Scientist: The target is Escherichia coli acid stress protein IbaG: MENNEIQSVLMNALSLQEVHVSGDGSHFQVIAVGELFDGMSRVKKQQTVYGPLMEYIADNRIHAVSIKAYTPAEWARDRKLNGF

The starting antibody Fv, numbered sequentially along each chain, is: VH: QVQLVESGGGVVRPGRSLRLSCAASGFTFSSYDMNWVRQAPGKGLEWVAYIKYDGSQKYYRDSVKGRFTISRDDSKNTLYLQMNSLRTEDTAVYYCAREVPLRTKGGIFWYTMNVWGLGTTVTVSS VL: DIVMTQSPLSLSVTPGEPASISCRSSQSLLDPYGINFIDWYLQKPGHSPQLLIYLGFSRASGVPDRFSGSGSGTEYTLKISRVEAEDVGVYYCMQNYYDKFTFGQGTKLEIK

Here is the predicted structure of the unmutated complex.
């Protein structure tokens, strides 16, 4: 599965401001940025992002995915610290 | 070598204050959420407090809320626990713990407390 | 708050024999995608806790395959297929479903 395909799936399924995907075609890192995460528990943030991806995980098009979910305010801090 | 070392424990009377420190080394401290967990003598583990990697979110167990403050200084790679209005029931060994992302069998990564310090002993007695 | 209840609280086992530790949660730890949000820790005498089993019954790095986790919803079990002397200590379950972690009371495992 391609990085842009994952990005499109998430952008179409969720109200996100940004999605950044890196990976090697089977193992991926997802950064999701959205106001919808405000007030969510850590578990709920993870579930919200991997929910739309579950069919691809189940059929092995995604073998592993790590998810970081941010509000835009949180992302502004992390982005500055890591030069992203 | 990833390492966490607590300090600042001691013997104090009820109502007094202590500040615990947790010195981190061998990893990028500013990238990780941190926790304090305590264990009273002869008792089980009890979570105390959480701080997000950027310091923007903090959670406390109800029995310490308003008395304890978790904080971090990323320039010193140090986690803190300020303990005010100490009570005898706060007597415990205090551990700091780093949350790390681990791959699960389902292919997602999840955060868990996989790296723990050695603990520092706090005794509150009259 | 989610209460975690372990049984037994103490266990004495002959080396080479199996051991089983139960953990019950006051609320379900099973999410809509089939993941069970429970971790298991071992605290050896005189040491800090170490992670054994984490979310989805995955073994932590360096944990022998004689350790396994099972269960669903509100009932969970840690099994040791063949107890060894190095397995002595106190075992804790912990729910990792809510932002405020809660531990079971602990189960002390000793060698007979």
């Amino acid at each position: 599965m391609e990085n842009n395909e994952i990005q499109s799936v998430l952008m179409n399924a969720l109200s996100l401001q940004e999605v950044h995907v890196s990976g090697d075609g089977s193992h991926f890192q997802v950064i999701a940025v959205g106001e919808l995460f405000d007030g969510m528990s850590r578990v709920k943030k993870q579930q919200t992002v991997y929910g739309p991806l579950m069919e691809y995980i189940a059929d092995n098009r995604i073998h592993a995915v790590s998810i970081k979910a941010y509000t835009p305010a949180e992302w502004a801090r992390d982005r500055k610290l890591n030069g992203f | 070598q990833v390492q966490l070392v607590e300090s600042g424990g001691g013997v104090v009377r009820p109502g007094r204050s202590l500040r615990l420190s947790c010195a981190a080394s061998g990893f990028t401290f500013s990238s990780y959420d941190m926790n304090w967990v305590r264990q009273a003598p002869g008792k089980g583990l009890e979570w105390v407090a959480y701080i997000k990697y950027d310091g923007s979110q903090k959670y406390y167990r109800d029995s310490v809320k308003g008395r304890f403050t978790i904080s971090r200084d990323d320039s010193k790679n140090t986690l803190y626990l300020q303990m005010n209005s100490l009570r005898t029931e706060d007597t415990a060994v205090y551990y700091c713990a780093r949350e790390v992302p681990l791959r699960t069998k389902g292919g997602i990564f999840w955060y868990t407390m996989n790296v723990w310090g050695l603990g520092t002993t706090v005794t509150v007695s009259s | 708050d989610i209460v975690m209840t372990q049984s037994p609280l103490s266990l004495s086992v002959t080396p080479g024999e199996p051991a089983s530790i139960s953990c019950r949660s006051s609320q379900s730890l099973l999410d809509p995608y089939g993941i069970n949000f429970i971790d298991w820790y071992l605290q050896k005498p005189g040491h800090s806790p170490q992670l054994l089993i984490y979310l989805g019954f995955s073994r932590a790095s360096g944990v022998p395959d004689r350790f396994s986790g099972s269960g669903s919803g509100t009932e969970y079990t840690l099994k040791i297929s063949r107890v060894e002397a190095e397995d002595v200590g106190v075992y804790y379950c912990m729910q990792n479903y809510y932002d405020k972690f809660t531990f079971g009371q602990g189960t002390k495992l000793e060698i007979k």

Colleague: All structures and mutation effects here are inferred from predictions, not measured.

Scientist: What about heavy Y to S at position 53, heavy F to S at 109 and light Y to F at 33?

Colleague: Heavy Y53 touches target Y70 and D78, heavy F109 the A64–S66 strand, and light Y33 the Q47–M54 helix. The design scores level with the start, which remains the running best. Heavy S109 keeps the backbone pairing with target V65 and light F33 the helix contacts, perhaps explaining the tie.

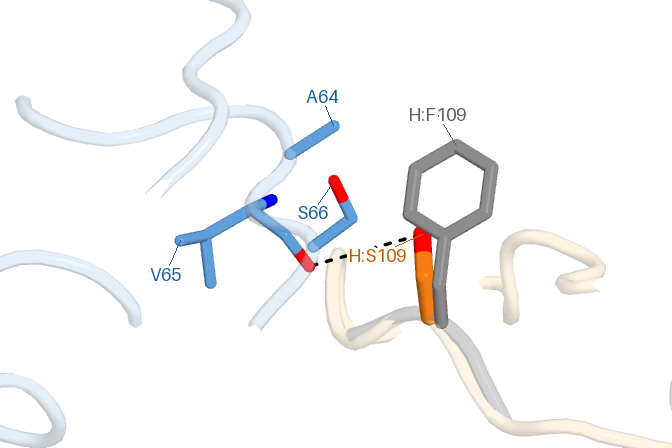
Heavy F to S at 109 by target A64, V65 and S66, with old side chain gray, new orange and target blue. The close-ups each come from a single predicted structure, whose polar contacts are dashed; some don't hold up in repeat predictions, and the text doesn't count them.

Scientist: And heavy D to S at 54, heavy Y to D at 111 and light F to Y at 37?

Colleague: Heavy D54 pairs with target R77, heavy Y111 grazes the target, and light F37 touches target V43. This scores above the start and is kept. Heavy S54 hydrogen-bonds to target D78; removing a negative charge there may help, though no mutation is isolated.

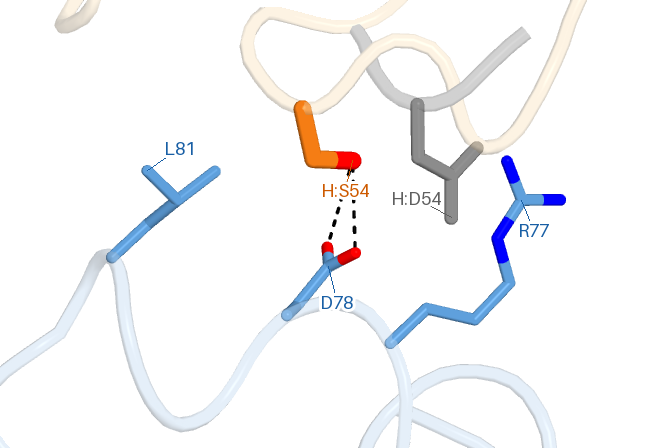
Heavy D to S at 54, near target R77 and D78.

Scientist: Heavy D to N at 33, heavy K to S at 52 and light Y to L at 97?

Colleague: Heavy D33 and K52 form salt bridges with target R42 and D78 respectively; light Y97 hydrogen-bonds to target Q47. The result falls below the running best, probably because all three interactions disappear.

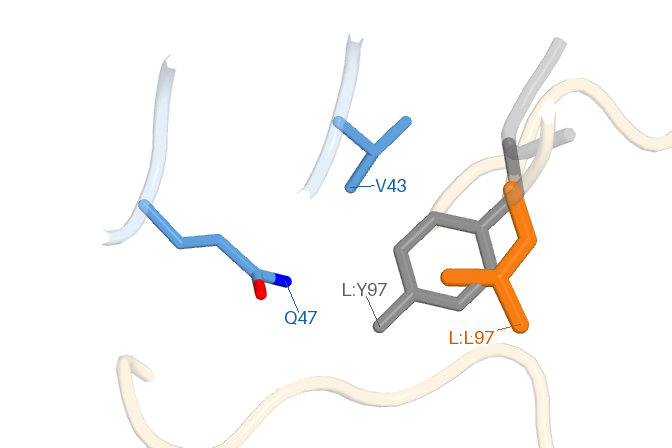
Light Y to L at 97, beside target V43 and Q47.

Scientist: How about heavy I to Y at 108, light Y to L at 33 and light Y to W at 97?

Colleague: All three originals contact the target's Q47–M54 helix. This design scores far below the running best. Light L33 retains only target M54, light W97 lacks the bond to target Q47, and heavy G107 loses its backbone pairing with target V65, suggesting a poorer fit.

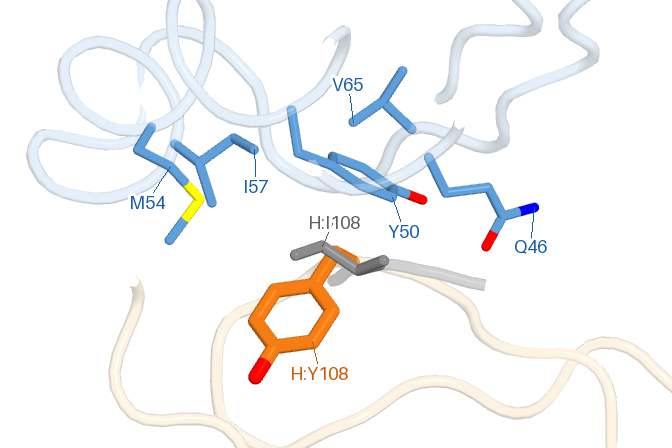
Heavy I to Y at 108, with target Y50, M54 and V65.

Scientist: Heavy Q to E at 57, heavy R to E at 103 and light N to V at 96?

Colleague: Heavy Q57 skims target K45 and E74, heavy R103 hydrogen-bonds to target H63, and light N96 brushes target V43. The combination scores far above the running best and replaces it. Heavy E57 gains a salt bridge to target K45, a plausible contributor despite nearby target E74. Heavy E103 keeps only target A64.

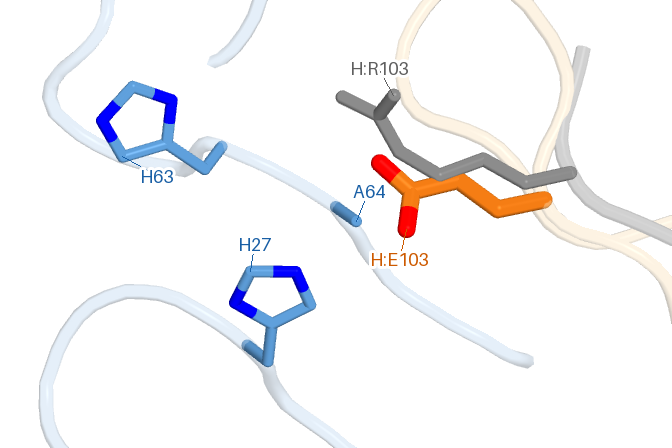
Heavy R to E at 103, by target H27, H63 and A64.

Scientist: What of heavy Y to Q at 53, heavy I to K at 108 and light Y to I at 97?

Colleague: Heavy Y53 engages target Y70, D78, L81 and N82, heavy I108 rests against target Y50, and light Y97 makes only glancing contact here. This comes in below the running best. Heavy Q53 holds only target Y70, and heavy K52 and S54 release target D78, which may explain it.

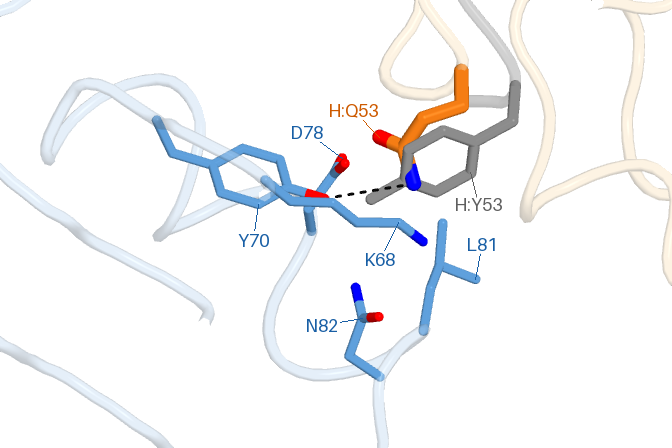
Heavy Y to Q at 53, among target Y70, D78, L81 and N82.

Scientist: And heavy Y to S at 53, I to N at 108 and T to D at 112?

Colleague: Heavy Y53 and I108 start as just described; heavy T112 has no stable contact. The design scores below the running best. Heavy N108 still meets target Y50, but heavy S53 seems too short to reach the tyrosine's partners.

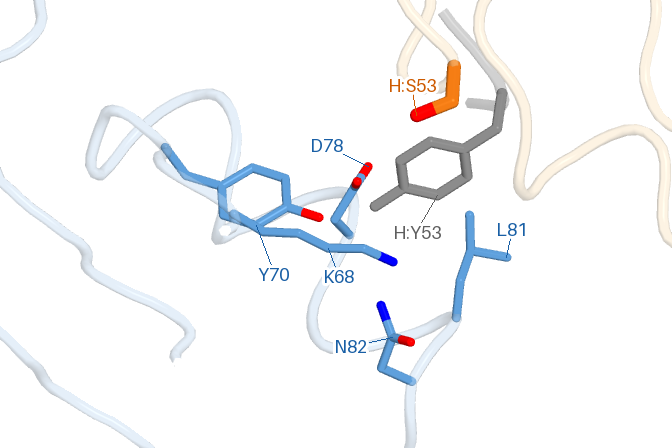
Heavy Y to S at 53, with target Y70, D78 and L81.

Scientist: Heavy K to E at 52, Y to S at 53 and S to D at 54?

Colleague: All three originals bond to target D78. Their replacements score below the running best. Heavy E52 and S53 lose contact, and heavy D54 sits near target D78, where repulsion is likely.

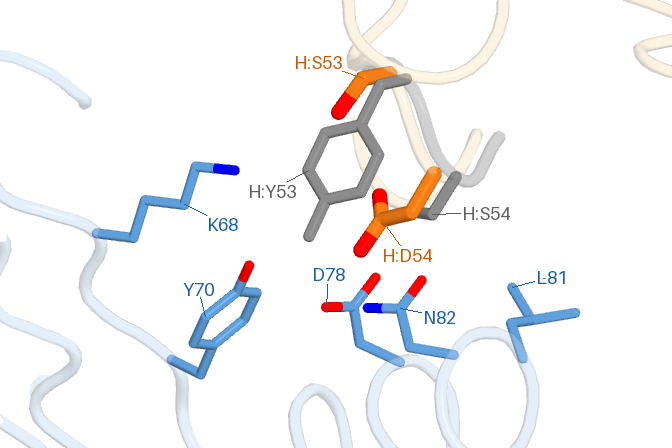
Heavy Y to S at 53 and S to D at 54, near target Y70 and D78.

Scientist: What happens with heavy E to D at 99, heavy I to N at 108 and light Y to N at 33?

Colleague: Heavy E99 pairs with target R42; the other two cover the target's Q47–M54 helix. This lands far below the running best. Heavy D99 keeps its bridge, but the pose shifts, light N33 disengages and heavy D33 loses target R42. Reduced hydrophobic cover on the helix may be responsible.

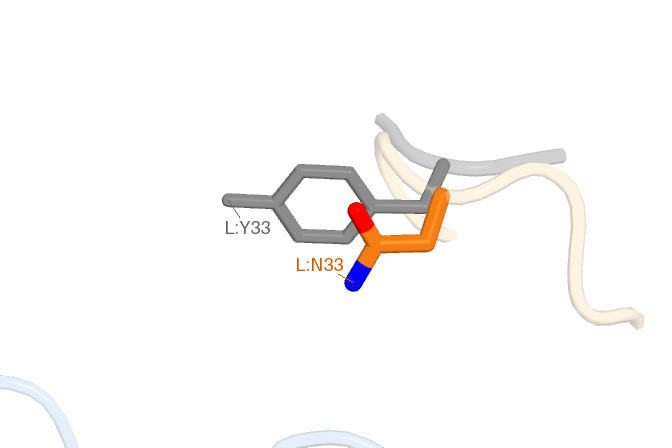
Light Y to N at 33, with the old binder overlaid on the new pose.

Scientist: Heavy Y to D at 50, S to Y at 54 and S to Q at 56?

Colleague: Heavy Y50 lies against target R42, heavy S54 bonds to target D78, and heavy S56 grazes target R77 and D78. The design scores below the running best. Heavy D50 gains a bridge to target R42, but heavy D33 and K52 lose their bridges, possibly outweighing it.

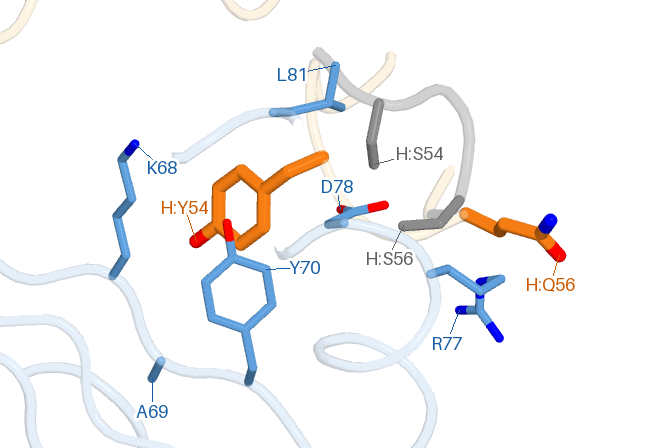
Heavy S to Y at 54 and S to Q at 56, by target Y70, R77 and D78.

Scientist: And heavy S to Q at 56, light Y to W at 33 and light D to S at 99?

Colleague: Heavy S56 is peripheral, light Y33 covers the helix, and light D99 bonds to target R42's backbone. This scores below the running best. Heavy Q56 and light W33 add contacts, but losing that backbone bond and heavy E57's bridge may cost more.

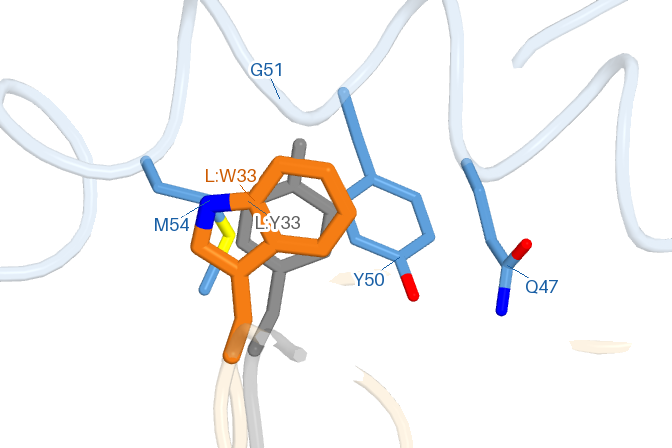
Light Y to W at 33, against target Q47, Y50, G51 and M54.

Scientist: Light Y to F at 37, G to A at 56 and S to N at 58?

Colleague: Only light Y37 steadily touches the target, at V43. The design scores above the running best and carries forward. Light F37 keeps that contact and light D31 gains a hydrogen bond to target Y50, but the contacts offer no clear explanation.

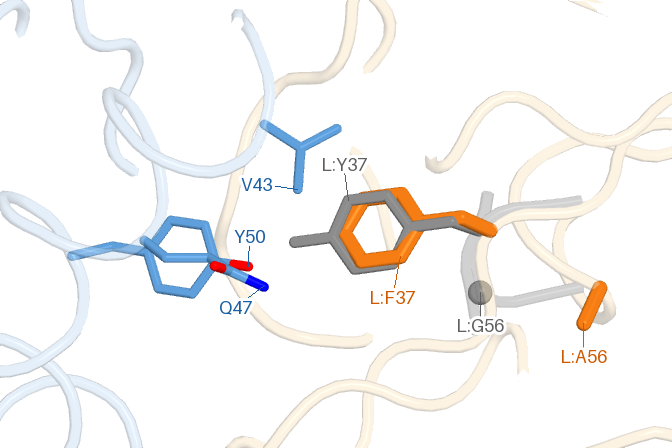
Light Y to F at 37 and G to A at 56, with target V43, Q47 and Y50.

Scientist: How about heavy G to R at 106, light Y to L at 33 and light D to Q at 99?

Colleague: Heavy G106 brushes target I57, light Y33 covers target Y50, G51 and M54, and light D99 holds target S41 and R42. The result is below the running best. Light L33 loses target Y50 and G51, and light Q99 loses target S41, suggesting looser packing.

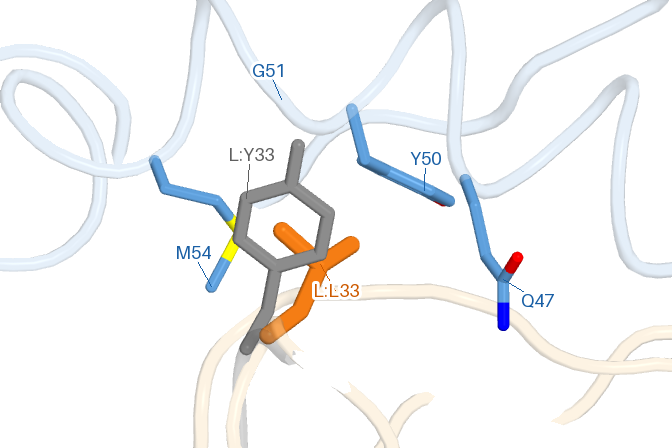
Light Y to L at 33, beside target Q47, Y50, G51 and M54.

Scientist: Heavy P to E at 101, heavy G to Q at 106 and light F to H at 101?

Colleague: Heavy P101 has no stable contact, heavy G106 skims target I57, and light F101 grazes target R42. This scores above the running best and is kept. Heavy E101 hydrogen-bonds to target S66 and heavy D111 now bridges to target R42; either may contribute.

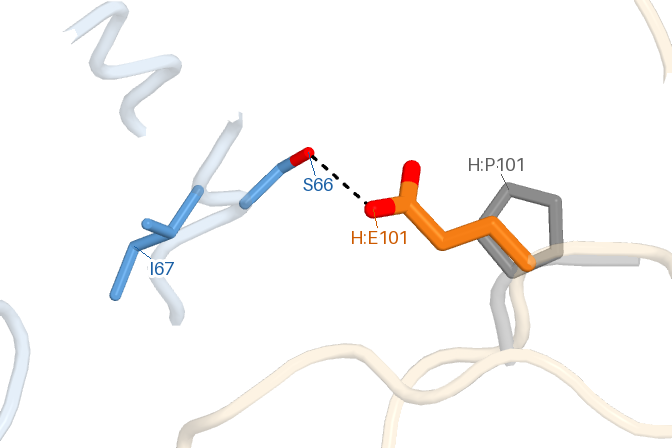
Heavy P to E at 101, near target S66 and I67.

Scientist: Which design is best overall?

Colleague: That one, scoring far above the start with a confidently predicted interface: VH: QVQLVESGGGVVRPGRSLRLSCAASGFTFSSYDMNWVRQAPGKGLEWVAYIKYSGSEKYYRDSVKGRFTISRDDSKNTLYLQMNSLRTEDTAVYYCAREVELETKQGIFWDTMNVWGLGTTVTVSS VL: DIVMTQSPLSLSVTPGEPASISCRSSQSLLDPYGINFIDWYLQKPGHSPQLLIYLAFNRASGVPDRFSGSGSGTEYTLKISRVEAEDVGVYYCMQVYYDKHTFGQGTKLEIK

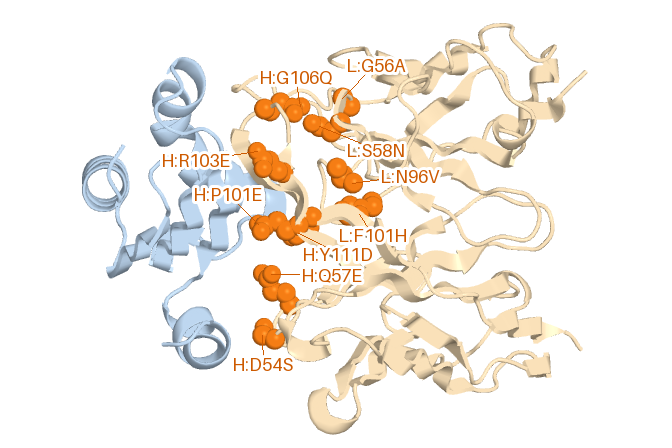
The final complex, with target pale blue, binder pale orange and mutated side chains as orange spheres.

Scientist: What does this target want?

Colleague: The predictions favor acids around target R42, at heavy 33, 99 and 111 and light 99, and at heavy 57 facing target K45. Heavy G107 and F109 pair with target V65's backbone, with heavy E101 bonding alongside. The Q47–M54 helix appears to prefer an aromatic at light 33 and isoleucine at heavy 108, while the target's D78 patch suits heavy K52, Y53 and S54.

They disfavor acids near target D78, shrinking light 33, and trading established salt bridges for extra contacts. Since mutations come in groups, each preference remains an inference.